Student: The target is an antitoxin from Collinsella, with this sequence: MREFDADGLLVCRYQASIFERSLIKTECGSAVFIRRFMNSDVAAHLDMSTFANEATAPDEAFDLIDKQYGPSTYGSERYSADELYWMGYLYRYWAYVYGTRSSNIYKKIGARDLRTLYPAYHTLDPAQAIERIAEARGFSLAPLTLDEQVELLRRIRAKHARRRIA

The starting minibinder is: SSMTKEELEEMKKFAREQYKELMDLRRQLFENLRRSKSPEERKRILEVIREVEELMEVFEAEMNA

Structure prediction before any mutation:
Amino acid sequence: MREFDADGLLVCRYQASIFERSLIKTECGSAVFIRRFMNSDVAAHLDMSTFANEATAPDEAFDLIDKQYGPSTYGSERYSADELYWMGYLYRYWAYVYGTRSSNIYKKIGARDLRTLYPAYHTLDPAQAIERIAEARGFSLAPLTLDEQVELLRRIRAKHARRRIA
Amino acid sequence: SSMTKEELEEMKKFAREQYKELMDLRRQLFENLRRSKSPEERKRILEVIREVEELMEVFEAEMNA
Repeated sequence: MREFDADGLLVCRYQASIFERSLIKTECGSAVFIRRFMNSDVAAHLDMSTFANEATAPDEAFDLIDKQYGPSTYGSERYSADELYWMGYLYRYWAYVYGTRSSNIYKKIGARDLRTLYPAYHTLDPAQAIERIAEARGFSLAPLTLDEQVELLRRIRAKHARRRIA
Repeated sequence: SSMTKEELEEMKKFAREQYKELMDLRRQLFENLRRSKSPEERKRILEVIREVEELMEVFEAEMNA
């Protein structure tokens, strides 16, 4: 786990701002935007790098996502600016503090489910919110044990072997 | 039959996804290595790192095909 510091705060606010600005910058539903973002190369870059450079403008992130996936008009439901800011902040806090990839976090809790927690959870410290999510949904925030890491490696090898046969 | 452009790009996408997962696993293993004090545990961790790196080479080749 990483200590939450000034760099963590900056990157959380950056992602929260992107989520909020999606109301202006995208024509798709908010859940569609969030799914695309959390699985995007933009999010993967944020997962792995220190936030050392001046952040690119949030608008550049939208151009990169459109380059990766093509633009979308799917979905009609738009979340509030406050919901989007909180969701973006929380997802990035999770990735930063726990060292978890954005795509894996999204598999733990997707946009629609996370949004339903906003009324009760947005006043909690982000760490408390994430802990309650993990408890309610039955998964561990603890680092993998070596045996679990070996098992993950075996699964990846098995998936690769199956694809080579096809 | 020959692979279509779409099939090739899907294979590359899968390889990039597995490479990212292996990179994350490798990072976790190096952190475990830094914290480990047991020679036996360190040896086991290093063996797993080698296996992860070998598989990363396979996916790297596939994603750059």

Tutor: The structures and binding effects described here may be plausible, but all are computed and none is measured.

Student: With the starting design as the template, what does E21->V + E51->D do?

Tutor: Binder E21, in helix 1, rests against target I156, and E51, in helix 2, forms a salt bridge with target R157. The mutant ranks about the same, so the template stays. Both shorter side chains only graze the target, while binder E10, F14 and Q18 gain contacts that may offset the loss.

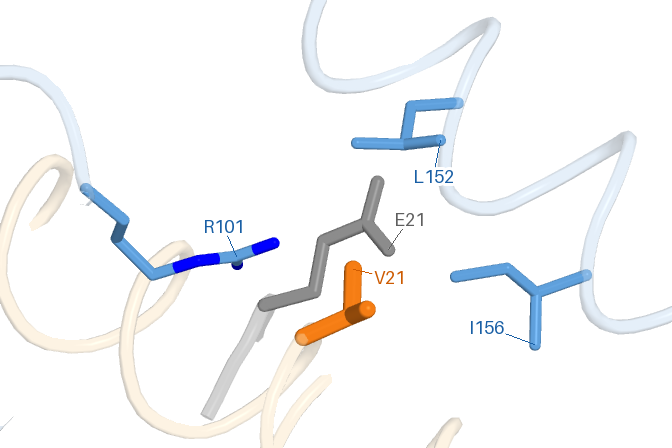
E21->V near target R101, L152 and I156, with the old side chain gray, the new one orange and target residues blue. Only one of the repeated predictions is pictured each time, with dashes for its possible hydrogen bonds; the discussion ignores those that don't recur across predictions.

Student: What about M11->N?

Tutor: Binder M11, in helix 1, just brushes target R163. The predicted effect is neutral, and the replacement is not kept. Asparagine makes the same faint contact, which suggests a peripheral position.

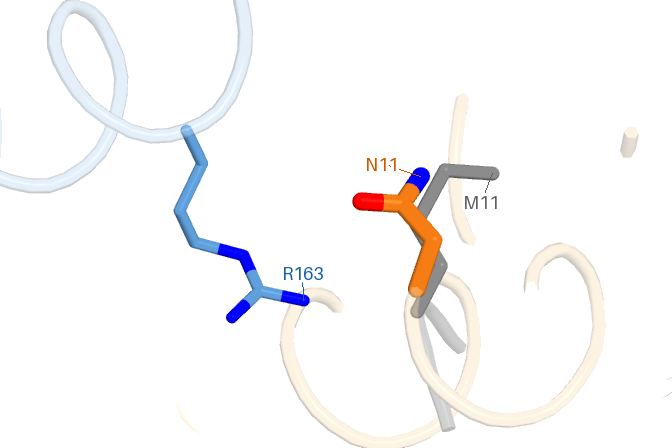
M11->N beside target R163.

Student: And E51->A?

Tutor: This removes the binder carboxylate that pairs with target R157. The ranking hardly moves, and the template stands. Alanine scarcely reaches target L153 and R157, while binder L25 gains contact with target L152 and R27 hydrogen-bonds to the target G99 backbone. The salt bridge appears dispensable.

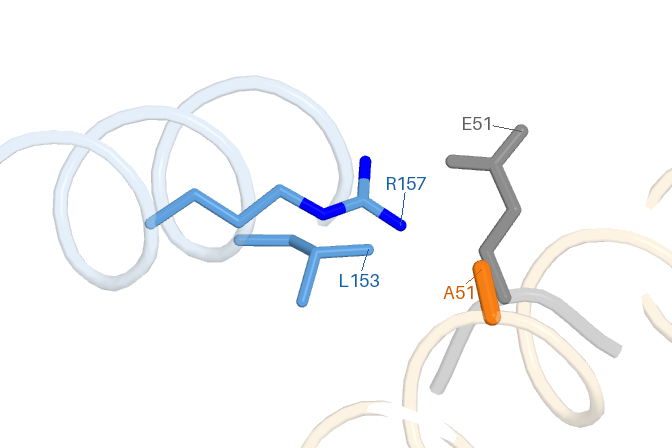
E51->A with target L153 and R157.

Student: How does E21->Y fare?

Tutor: The template still has glutamate here, lying against target I156. The mutant is strongly disfavored by the calculation and is dropped. It has no reliably predicted binding arrangement, so its contacts cannot be read. One guess is that the ring is too bulky for a spot that accepts valine.

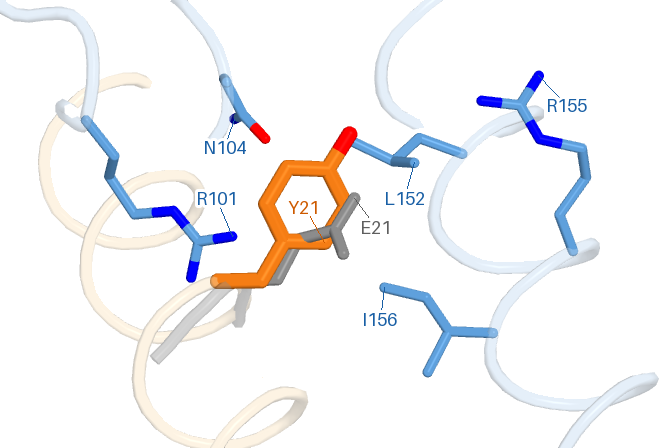
E21->Y laid onto the template's pose, with target R101, N104, L152, R155 and I156.

Student: What happens with M23->A + D24->F?

Tutor: In binder helix 1, M23 touches target M48 and D24 touches target R101. The predicted effect is large and positive, and this mutant becomes the template. A23 has little contact with M48, but F24 settles against target D47, M48, G99, T100 and R101. Binder Q28 also moves its hydrogen bond from target Q149 to the G99 backbone. The ring probably helps by filling a hollow that aspartate leaves open, though neither replacement is tested alone, so the credit belongs to the pair.

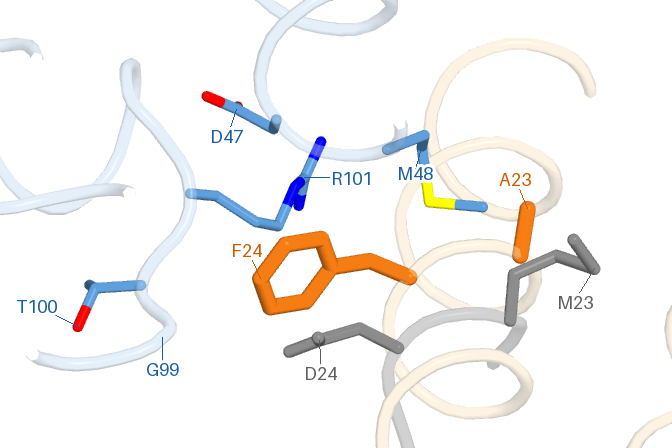
M23->A + D24->F with target D47, M48, G99, T100 and R101.

Student: What does N32->S + I45->V do?

Tutor: Binder N32, in helix 1, hydrogen-bonds to target Q149, and I45, in helix 2, leans on target L146. The mutant ranks lower and is set aside. Serine has no lasting target contact, while valine still meets L146. The lost bond or the smaller hydrophobic side chain could be responsible, and the two cannot be separated here.

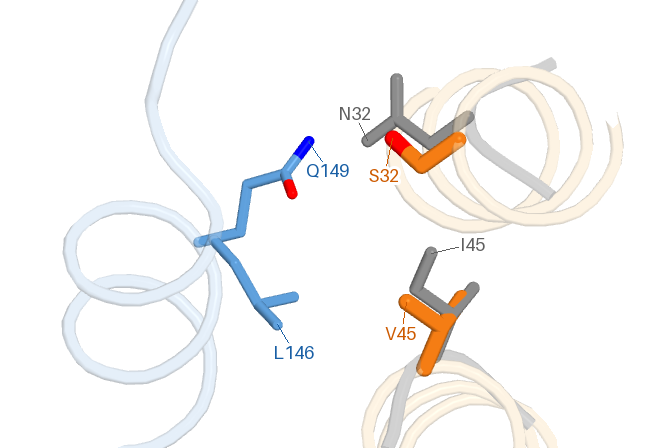
N32->S + I45->V near target L146 and Q149.

Student: And K20->E?

Tutor: Binder K20, in helix 1, makes a salt bridge with target D41. The predicted effect is strongly negative, so lysine stays. E20 loses the bridge and only skims target R101. Reversing the charge likely turns attraction to D41 into repulsion.

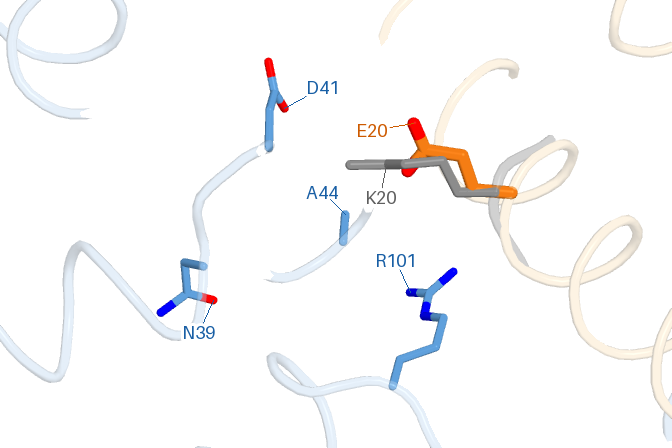
K20->E with target N39, D41, A44 and R101.

Student: How about A23->V + R35->D?

Tutor: Both sit in binder helix 1 and make only glancing contacts, A23 with target M48 and R35 with target M1. The calculation disfavors the pair, and the template is unchanged. Valine lies more fully against M48, D35 has no steady partner, and binder F14 and Q18 gain contacts. These contacts do not explain the drop, although both new residues generally suit a helix less well than those they replace.

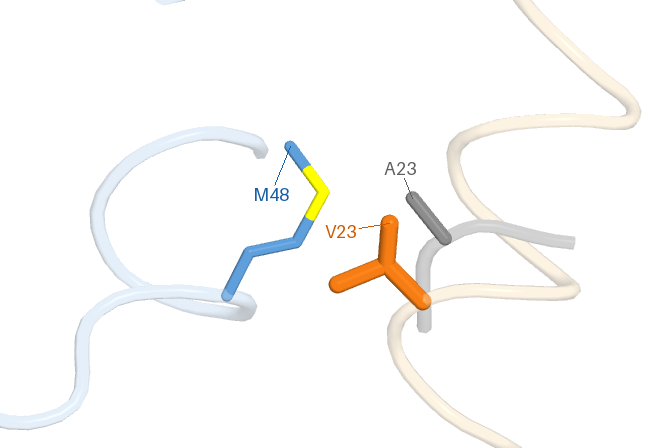
A23->V beside target M48.

Student: What comes of F24->W?

Tutor: Binder F24 lies among target D47, M48, G99, T100 and R101. This mutant ranks far lower, so phenylalanine is retained. Tryptophan touches target G99, R101 and L144 but leaves D47, M48 and T100. It hydrogen-bonds to the G99 backbone, while binder Q28 loses its own bond there. The larger ring seems unable to sit where phenylalanine does, and may displace its neighbor.

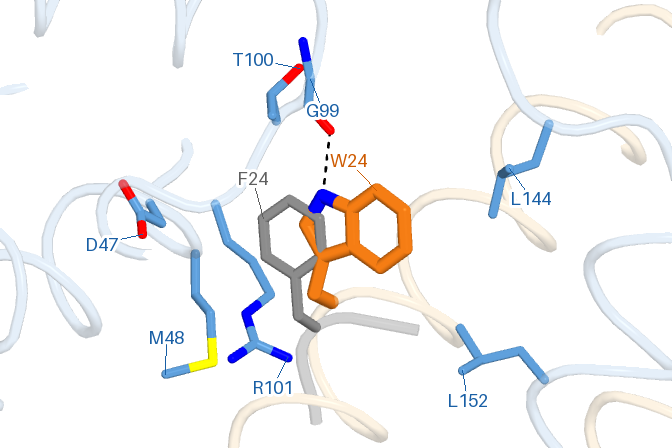
F24->W with target D47, M48, G99, T100, R101 and L144.

Student: And F59->M?

Tutor: Binder F59, in helix 2, contacts target I156 and H160. The calculation has no real preference, and F59 stays. Methionine keeps only the H160 contact, and binder L55 loses target R157, while binder E10, F14 and Q18 gain contacts. A flexible hydrophobic side chain appears to be an adequate substitute.

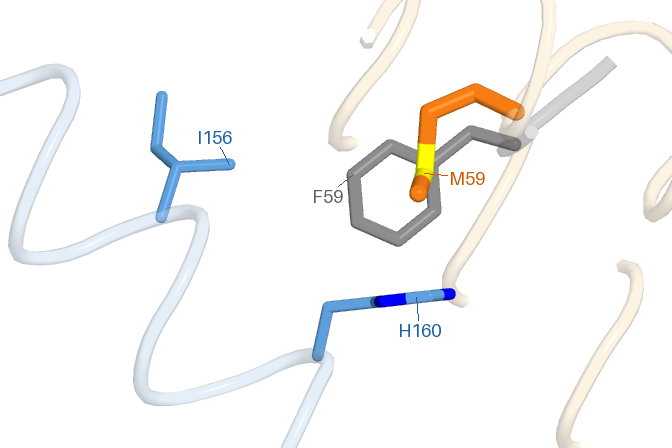
F59->M near target I156 and H160.

Student: What about F59->P?

Tutor: This replaces the same ring against target I156 and H160. The predicted effect is negative, and the mutant is discarded. Proline hardly reaches H160. Binder L55 comes away from target I156 and E62 from H160, although binder Q18 and L25 gain contacts. Unlike methionine, proline is short and lacks a backbone NH, so it probably both covers less surface and disturbs the helix.

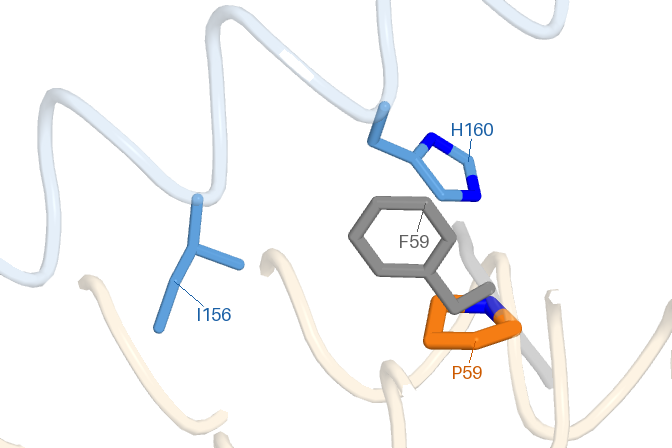
F59->P near target I156 and H160.

Student: How does R27->A do?

Tutor: Binder R27, in helix 1, lies against target M48 and hydrogen-bonds to its backbone. The mutant ranks level with the template and is not adopted. Alanine still touches M48 without the hydrogen bond, and binder F24, N32 and I45 lose interactions with target M48, Q149 and L146, respectively. The contacts do not show why these losses cost so little.

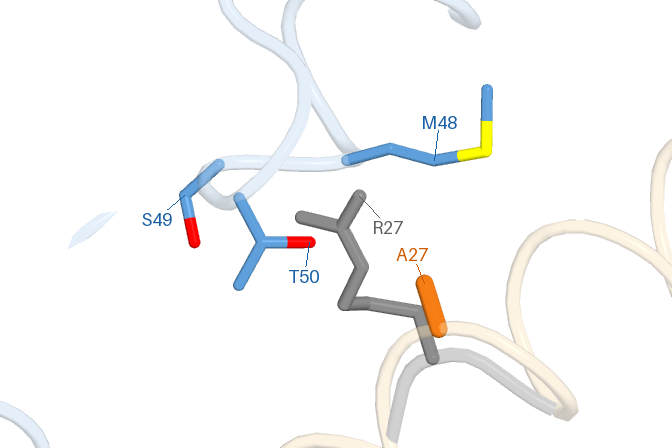
R27->A with target M48, S49 and T50.

Student: And L25->P?

Tutor: Binder L25, well inside helix 1, rests on target Q149. The calculation strongly disfavors the replacement, so leucine remains. Proline still touches Q149, but binder Q28 and N32 lose their hydrogen bonds to the target and E21 leaves target I156. Despite new contacts from binder F14, Q18 and A23, proline likely distorts the helix that positions these side chains.

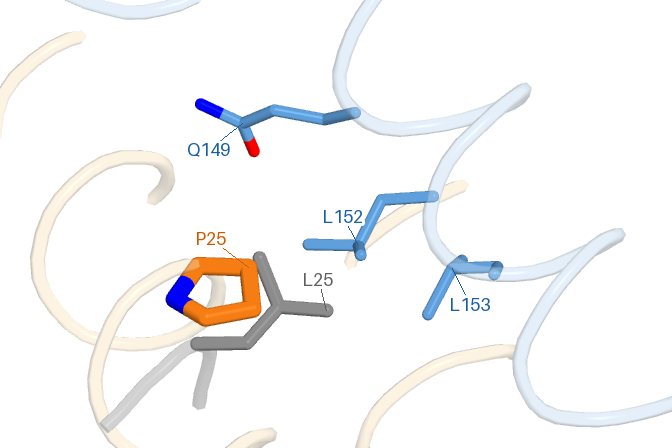
L25->P with target Q149, L152 and L153.

Student: What does Q18->D do?

Tutor: Binder Q18, in helix 1, only grazes target I156 and K159. The mutant ranks higher and becomes the template. Aspartate sits against I156 and forms salt bridges with target K159 and R163. Matching this basic patch with a negative charge plausibly outweighs the contacts lost between binder F14 and K159 and between binder L55 and I156.

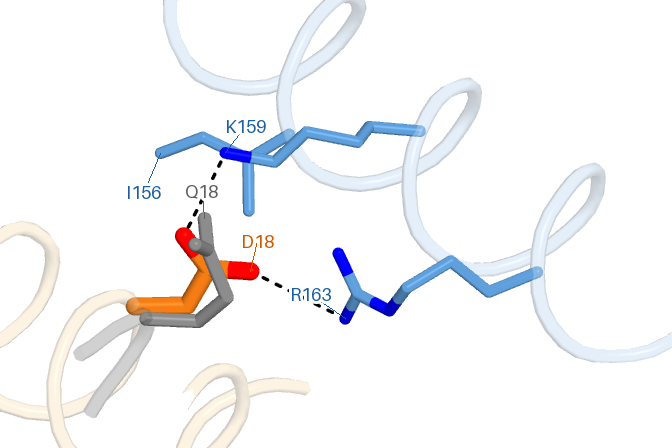
Q18->D with target I156, K159 and R163.

Student: What about I45->R?

Tutor: Binder I45 lies against target L146. The replacement is favored by the calculation and joins the template. Arginine keeps that contact, binder L29 now meets target Q149, and binder N32 loses its hydrogen bond to Q149. No new salt bridge appears, so the contacts leave the gain largely unexplained. Perhaps arginine's long hydrocarbon stem covers L146 while its charged tip stays in water.

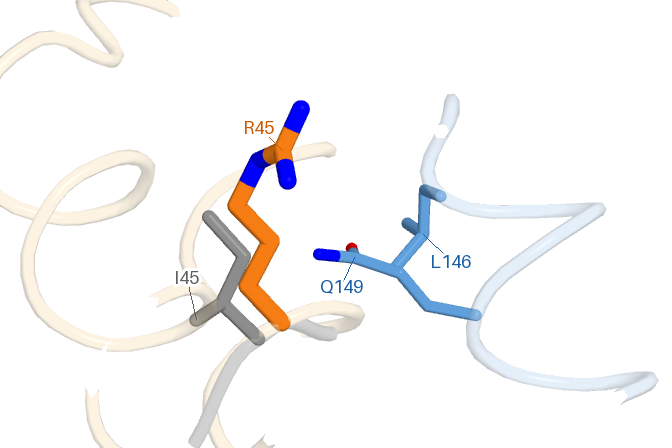
I45->R near target L146 and Q149.

Student: And E21->D?

Tutor: In this template, binder E21 touches target R101 and I156. The predicted effect is negative, so glutamate is kept. Aspartate gains a salt bridge with R101 but gives up I156, and binder K20 ends up near the like-charged R101. Since valine also has little contact with I156 and is tolerated in an earlier paired mutant, that repulsion or aspartate's weak helix preference may matter more than the lost contact.

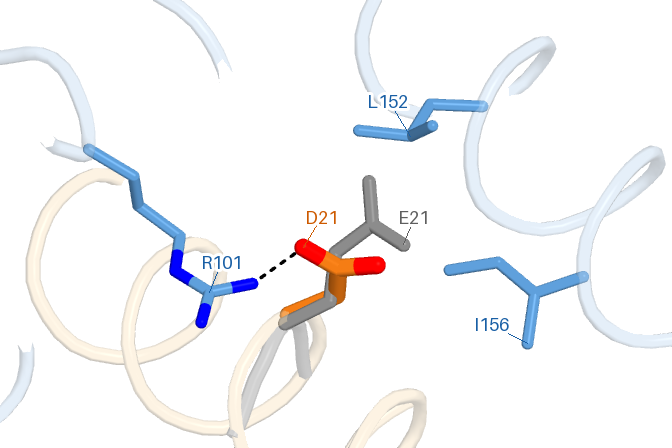
E21->D with target R101, L152 and I156.

Student: Which design ranks highest overall?

Tutor: It carries Q18->D + M23->A + D24->F + I45->R, ranks far higher than the start and has a confidently predicted interface. Its sequence is: SSMTKEELEEMKKFAREDYKELAFLRRQLFENLRRSKSPEERKRRLEVIREVEELMEVFEAEMNA

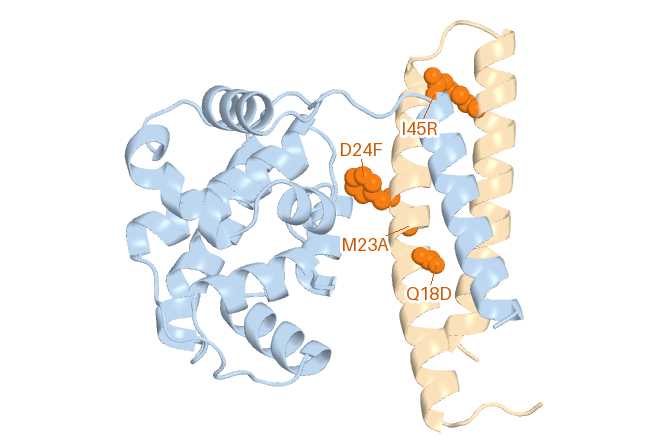
The final complex, with the target pale blue, the binder pale orange and side chains that differ from the start as orange spheres.

Student: What does this target want from a binder?

Tutor: The predictions favor phenylalanine at binder position 24, against target D47, M48 and G99 to R101, together with alanine at 23. They also favor locally matched charges along helix 1, with aspartate at 18 facing target K159 and R163 and lysine at 20 facing target D41. Glutamate suits position 21, between target R101 and I156, and binder Q28 supplies a hydrogen bond to the target G99 backbone.

On helix 2, they favor arginine at 45 beside target L146 and a sizable hydrophobic side chain, phenylalanine or methionine, at 59 beside target H160. Binder R44, V48, V52, L55 and E62 also line the modelled interface, though no mutant tests them. Positions 11, 27 and 51 tolerate the replacements tried.

The predictions argue against proline at 25 or 59, a negative charge at 20, tryptophan at 24, and tyrosine or aspartate at 21. As W24 and D21 suggest, a new hydrogen bond or salt bridge need not improve predicted binding if the surrounding fit suffers.